Biochemist: The target is a ParB-like nuclease domain protein from Planctomycetia: MTQRIDRTTQRVGDRYHVWHTPRLWEQTKDYPVVEVEIASLKHLDVVCWFRDSHPATLRNVAAHFVRMQEADERIPILLDPNGQIFDGAHRVAEAMAAGKTTIRAVQLRRVPPPDEVVDSID
The starting nanobody, numbered sequentially, is: QVQLVESGGGLVQAGGSLRLSCAASGFNISDYGMHWYRQAPGKEREWVAAISLDGIYAHYADSVKGRFTISRDNAKNTVYLQMNSLKPEDTAVYYCNVLVSIDDDVFQDYWGQGTQVTVSA

Predicted starting complex, target first:
């Protein structure tokens, strides 16, 4: 069975910063796991995942749905220092679809240097 | 330029009510979820309430459920927080907040200046 390398990305200027999530979890292994209100997550109401190079076609929507179904609920999401999603958007989406109002999270105390900086994530 | 201006704060006795307003300019609130936060002196800012862009879903922190109601009037580009049964622990500066999309995968977080709410015993 082939495992995908877990990673999370953020756009910074015209480029993307990439973190490998196993490294993030090692750095936060002793941090407390807390319950957060899903509704406090501002990214619920802004466009994510989709853009001109990755539009919301049936194929692309279905791929994201598969990632939601494959999400492991036992793994907390990661929040940035401001309490917003750093990693785990598909876990949040699945929790919302399941009617949950809270989700387990670990909050970063600072944003670490990225593992990679790339021009595109498609 | 995006601006959020809170108003309606003041001094009120415990058990009283206040209605906060957040007038938005520089963007259409109909495109975004809107949030209220509060911050008491010496404490971290805490989330209070959120309302979805279409107004169908409203959510609240446990400490205010049943007492506070968030609402929106998209025609006036304004968000409200009706605060009933106020308690001294509700004393804080209340902030309106929105996350706005400014480009693909680029977002900007905007805050108002805040409005003081003081609840006396």
């Amino acid at each position: 069975m082939t495992q995908r390398i877990d990673r999370t990305t953020q756009r910074v200027g015209d480029r993307y910063h990439v973190w490998h999530t196993p490294r993030l979890w090692e750095q936060t292994k002793d941090y407390p796991v807390v319950e957060v209100e899903i509704a406090s997550l501002k990214h619920l109401d802004v466009v994510c995942w989709f853009r001109d190079s990755h539009p919301a076609t049936l194929r692309n929507v279905a791929a994201h749905f598969v990632r939601m179904q494959e999400a492991d609920e036992r793994i907390p999401i990661l929040l940035d220092p401001n309490g917003q999603i750093f990693d785990g958007a598909h876990r949040v989406a699945e929790a919302m679809a399941a009617g949950k109002t809270t989700i387990r999270a670990v909050q970063l105390r600072r944003v670490p240097p990225p593992d990679e900086v790339v021009d595109s994530i498609d | 330029q995006v601006q959020l201006v809170e108003s309606g704060g003041g001094l009120v006795q415990a058990g009283g009510s206040l209605r906060l307003s957040c007038a938005a300019s520089g963007f259409n609130i109909s495109d975004y979820g809107m949030h209220w936060y509060r911050q008491a002196p010496g404490k971290e800012r805490e989330w209070v309430a959120a309302i979805s862009l279409d107004g169908i879903y409203a959510h609240y922190a446990d400490s205010v459920k049943g007492r506070f109601t968030i609402s929106r009037d998209n025609a006036k580009n304004t968000v409200y927080l009706q605060m009933n049964s106020l308690k001294p622990e509700d004393t804080a500066v209340y902030y309106c907040n929105v996350l706005v999309s400014i480009d693909d995968d680029v977002f900007q977080d905007y805050w108002g200046q805040g409005t003081q709410v003081t609840v006396s015993a």
All structures and binding effects here are computed predictions, not measurements.

What do Y32F, D105I and D109V do in the first step?

Structural biologist: They are predicted to destabilize the complex severely, leaving no reliable pose. In the parent sequence, CDR1's Tyr32 rests against target Val46. In CDR3, Asp105 hydrogen-bonds to target Tyr16 and forms a salt bridge with Arg51, while Asp109 pairs with target Lys42. Isoleucine and valine can replace neither charge, though the changes cannot be judged separately.

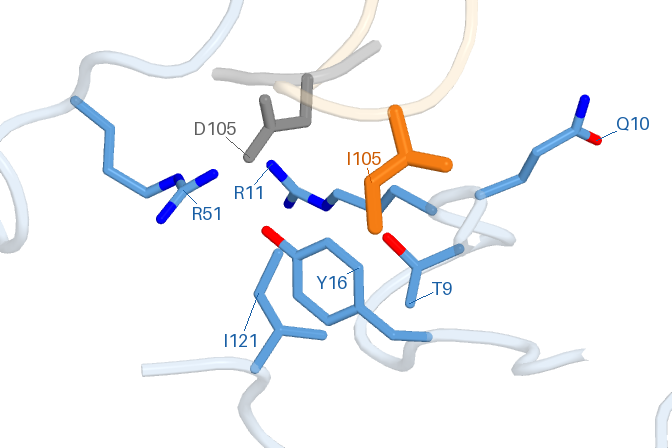
D105I overlaid on the parent pose near target Arg11, Tyr16 and Arg51, with the old side chain gray, the new one orange and target residues blue. Each close-up shows one of several predicted models, with close polar atoms joined by dashes; the description keeps to bonds found in a majority of the models.

Biochemist: What about D104E with V106I, both in CDR3?

Structural biologist: The variant scores far below the parent sequence, and its placement is uncertain. Asp104 makes a backbone hydrogen bond to target Arg11 and lies against Arg51, near the like-charged Asp52. Val106 also contacts Arg11. Each change adds just one carbon, and these contacts do not explain the result.

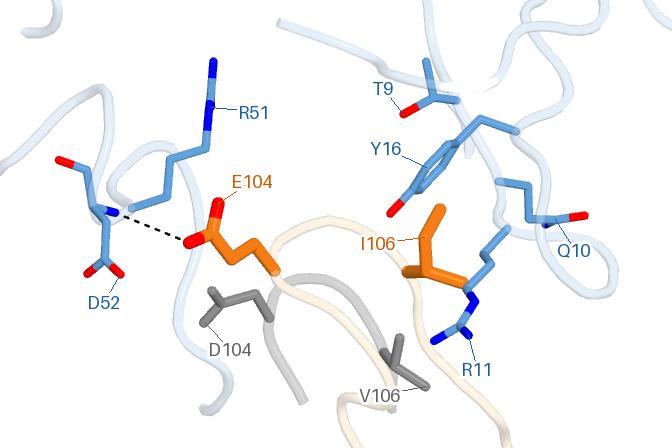
D104E and V106I near target Arg11, Arg51 and Asp52.

Biochemist: And G33Q with D103L?

Structural biologist: The modelled interface deteriorates sharply, with no dependable pose. Gly33 in CDR1 only grazes target Asp45, and glutamine may need more room than is available. Leucine also gives up Asp103's salt bridge to target Arg11.

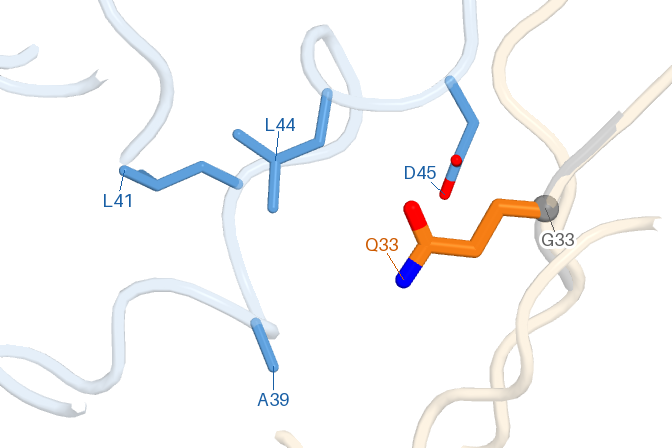
G33Q overlaid on the parent pose near target Leu41, Leu44 and Asp45.

Biochemist: How do D103K and D104E fare?

Structural biologist: They are predicted to stabilize the complex, and this becomes the parent sequence. Lys103 trades the salt bridge with target Arg11 for one with Asp14, despite remaining near Arg11's positive charge. Glu104 keeps aspartate's contacts and adds a hydrogen bond to the backbone of target Asp52, perhaps through its longer reach. The binder's Ala50 loosens against target Ala39. D104E also appeared in the second step, so its effect may depend on its neighbours.

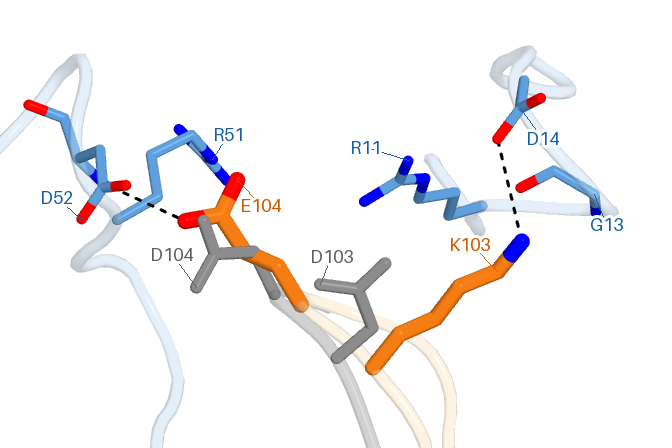
D103K and D104E near target Arg11, Asp14, Arg51 and Asp52.

Biochemist: What happens with S52Y and D105N?

Structural biologist: The pair scores well below the parent sequence and finds no convincing pose. Ser52 in CDR2 just brushes target Asp45, where a tyrosine ring might crowd the interface. Asn105 keeps aspartate's shape but lacks the charge that paired with target Arg51.

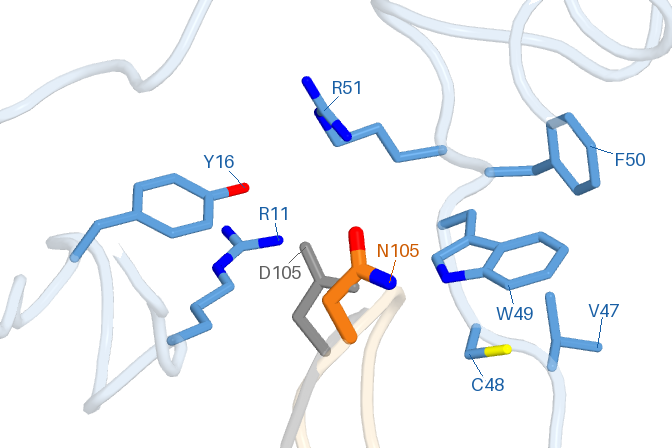
D105N near target Arg11, Tyr16 and Arg51.

Biochemist: What follows from L99Y, K103E and E104D, all in CDR3?

Structural biologist: A large deterioration of the modelled interface, with no trustworthy pose. Leu99 nestles against target Lys42, His43 and Val46, a site that may not accommodate tyrosine. Glu103 puts a negative charge where lysine paired with target Asp14, and Asp104 restores the shorter side chain that lacked the hydrogen bond to target Asp52.

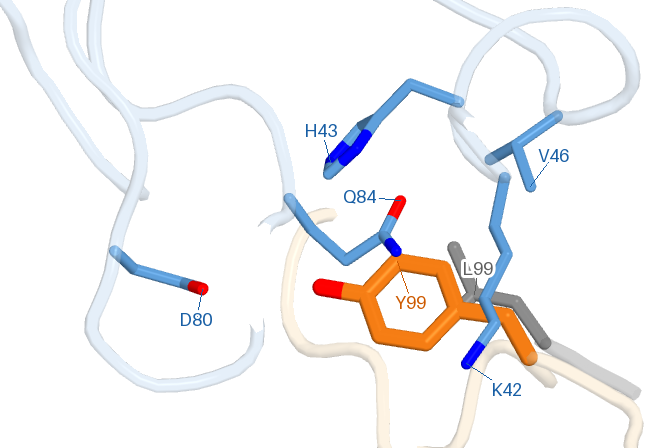
L99Y near target Lys42, His43 and Val46.

Biochemist: And S52N with L99F?

Structural biologist: These are predicted to destabilize the complex greatly, and the pose is unresolved. Phenylalanine is hydrophobic like Leu99 but larger and flat, so it may fit poorly against target Lys42, His43 and Val46. Asn52 also adds bulk near target Asp45 and could share responsibility.

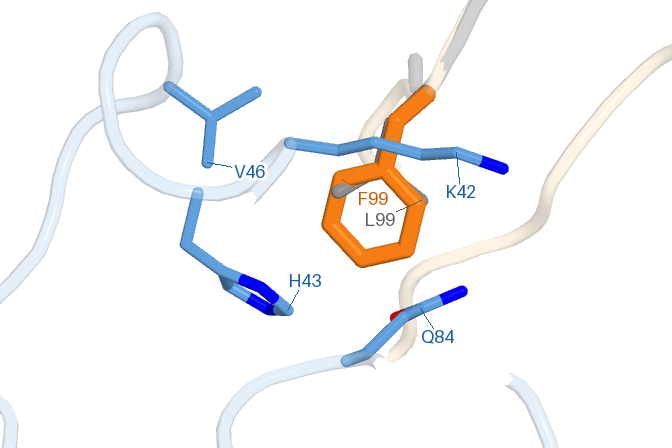
L99F overlaid on the parent pose near target Lys42, His43 and Val46.

Biochemist: Where do A50V, L99Y and E104D land?

Structural biologist: They score far below the parent sequence, again without a credible pose. Valine enlarges a CDR2 residue that only skims target Ala39, and position 104 is shortened beside target Asp52. An aromatic replacement for Leu99 is a recurring suspect, though it never appears alone.

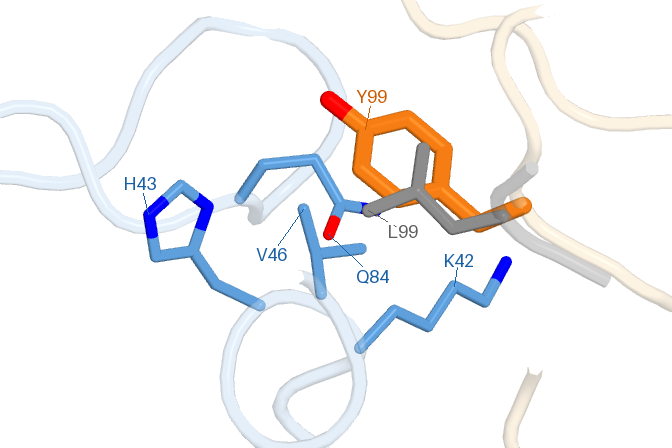
L99Y beside target Lys42, His43, Val46 and Gln84.

Biochemist: What do A58P, S101Q and D105M do?

Structural biologist: The modelled interface improves, and they are carried into the parent sequence. Position 58 in CDR2 has no persistent target contact before or after. Gln101 in CDR3 lightly touches target Val47, where serine made no steady contact. Met105 gives up the hydrogen bond to target Tyr16 and the salt bridge to Arg51, instead lying against Arg11 and Arg51. A flexible, nonpolar chain can suit the hydrocarbon stretches of arginines. Asp105's charge is therefore dispensable here, although no single change can claim the gain.

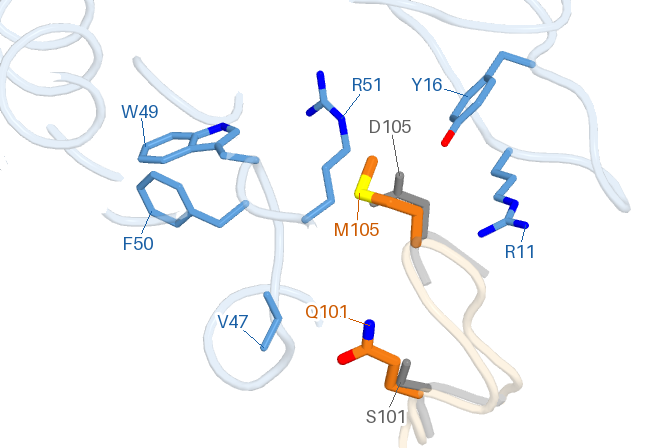
D105M and S101Q near target Arg11, Tyr16, Val47 and Arg51.

Biochemist: What comes of A50V, N97K and L99Y?

Structural biologist: Strong destabilization of the complex is predicted, with no settled pose. Asn97 in CDR3 hydrogen-bonds to target Lys42, so lysine swaps an acceptor for a potentially repelling positive charge. Tyr99 adds bulk at the same site, and Val50 does so near target Ala39.

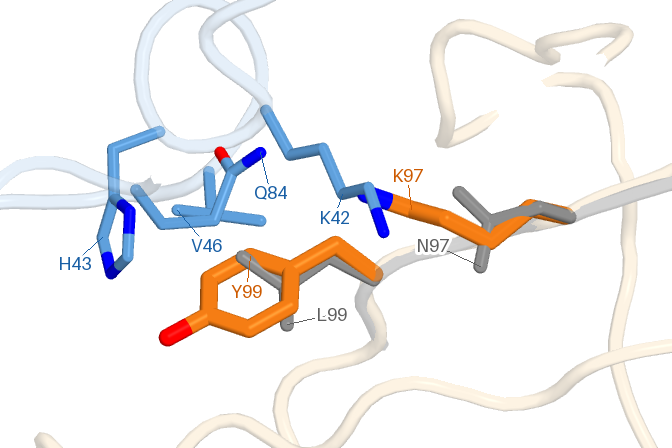
N97K and L99Y overlaid on the parent pose near target Lys42, His43 and Val46.

Biochemist: How about M105D with F107N?

Structural biologist: The modelled interface deteriorates badly, and the nanobody cannot be placed with confidence. Phe107 in CDR3 covers target His43 and Val46, which a small polar asparagine would do poorly. Methionine's packing on target Arg11 and Arg51 goes too, but earlier parent sequences bind in the model with Asp105, making F107N the likelier cause.

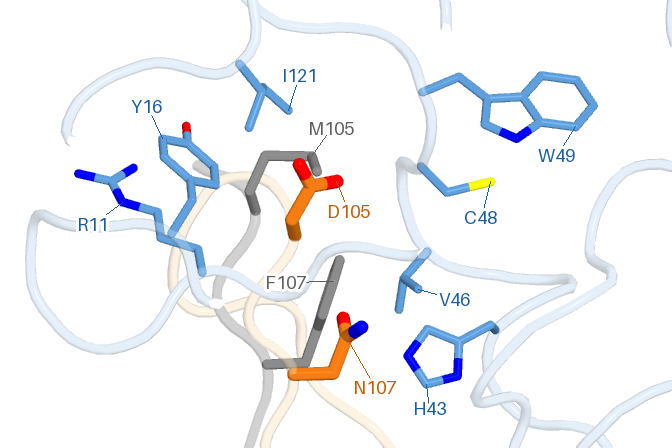
M105D and F107N overlaid on the parent pose near target Arg11, Tyr16, His43 and Val46.

Biochemist: And V100A, Q101P and F107N?

Structural biologist: This variant scores far below the parent sequence and lacks a reliable pose. The ring against target His43 and Val46 is again missing. Val100 has no steady target contact and Gln101 only a faint one with Val47, but alanine and proline could reshape CDR3.

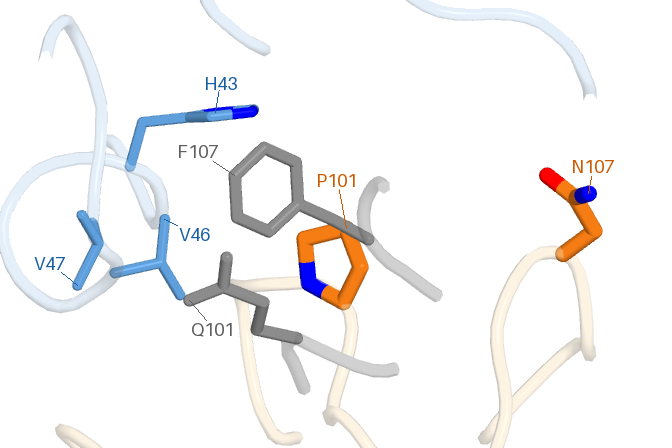
Q101P and F107N overlaid on the parent pose near target His43, Val46 and Val47.

Biochemist: What is the effect of D31L, L53Y and D109S?

Structural biologist: They are predicted to destabilize the complex substantially, leaving the pose in doubt. Asp31 in CDR1 grazes target Asp45 and Leu53 in CDR2 rests on it, so both changes alter its surroundings. Serine also removes Asp109's salt bridge with target Lys42, as valine did in the first step.

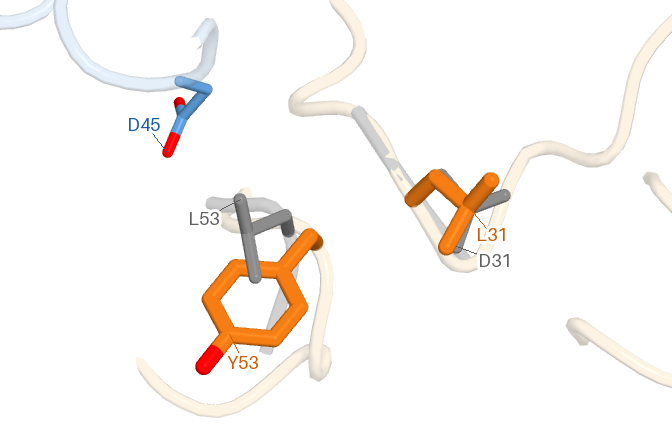
D31L and L53Y overlaid on the parent pose near target Asp45.

Biochemist: What about L53F, E104P and F107Y?

Structural biologist: The modelled interface deteriorates steeply, and no clear pose emerges. Proline has neither a backbone NH nor a carboxylate, putting Glu104's hydrogen bonds to target Arg11 and Asp52 at risk. Phe53 brings a ring beside target Asp45, and Tyr107 adds a hydroxyl near His43 and Val46. Any of these could contribute.

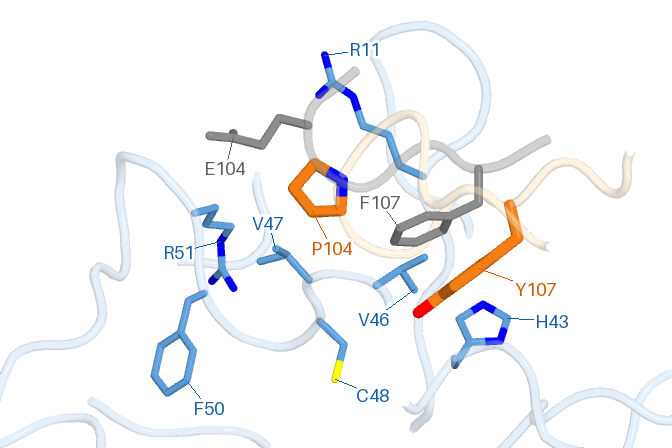
E104P and F107Y overlaid on the parent pose near target Arg11, His43, Val46 and Arg51.

Biochemist: And Y32A with V106I?

Structural biologist: The pair scores above the parent sequence and is kept. Ala32 gives up tyrosine's contact with target Val46, while Ile106 retains Arg11 and extends to Gly13. Elsewhere, Gln101 gains a hydrogen bond to the backbone of target Val47, and Phe107 now contacts that valine too. Lys103 loses both its salt bridge with target Asp14 and its closeness to Arg11. CDR3 may be settling differently, but the contributions cannot be separated. V106I, like D104E, fares differently here than in the second step.

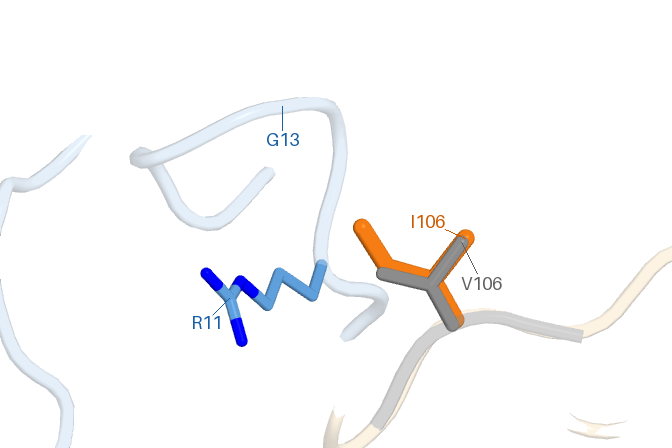
V106I near target Arg11 and Gly13.

Biochemist: Which design is best overall?

Structural biologist: That one, carrying Y32A, A58P, S101Q, D103K, D104E, D105M and V106I. It scores far above the start, with a confidently modelled interface: QVQLVESGGGLVQAGGSLRLSCAASGFNISDAGMHWYRQAPGKEREWVAAISLDGIYPHYADSVKGRFTISRDNAKNTVYLQMNSLKPEDTAVYYCNVLVQIKEMIFQDYWGQGTQVTVSA

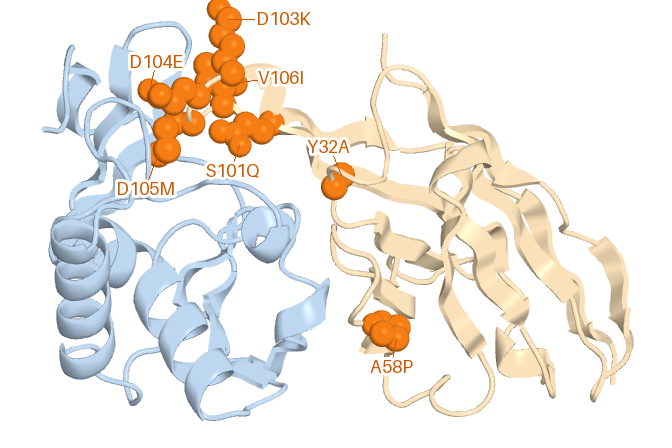
The whole final complex, with the target pale blue, the binder pale orange and side chains that differ from the start as orange spheres.

Biochemist: So what does this target want from a binder?

Structural biologist: The predictions favor surrounding target Lys42 with a hydrogen-bond acceptor at binder position 97, an acid at 109, and packing from His35, Tyr37 and Leu99. Leu99 and Phe107 supply hydrophobic cover for target His43 and Val46. Nearby, binder Trp47 and His59 rest on target Ala39, and Leu53 on Asp45.

Around target Arg11, they favor longer CDR3 side chains: Glu104 for hydrogen bonding, Met105 for packing against Arg11 and Cys48, and Ile106 for reaching Gly13. Gln101 provides a polar link to the target's Val47 backbone. A ring at binder position 32 and salt bridges from 103 and 105 appear dispensable.

They disfavor aromatics at 53 or 99, extra bulk at 33, 50 or 52, lysine at 97, proline at 101 or 104, replacing Phe107, and removing Asp109's charge. Because these changes all come in combinations, each warning is an inference.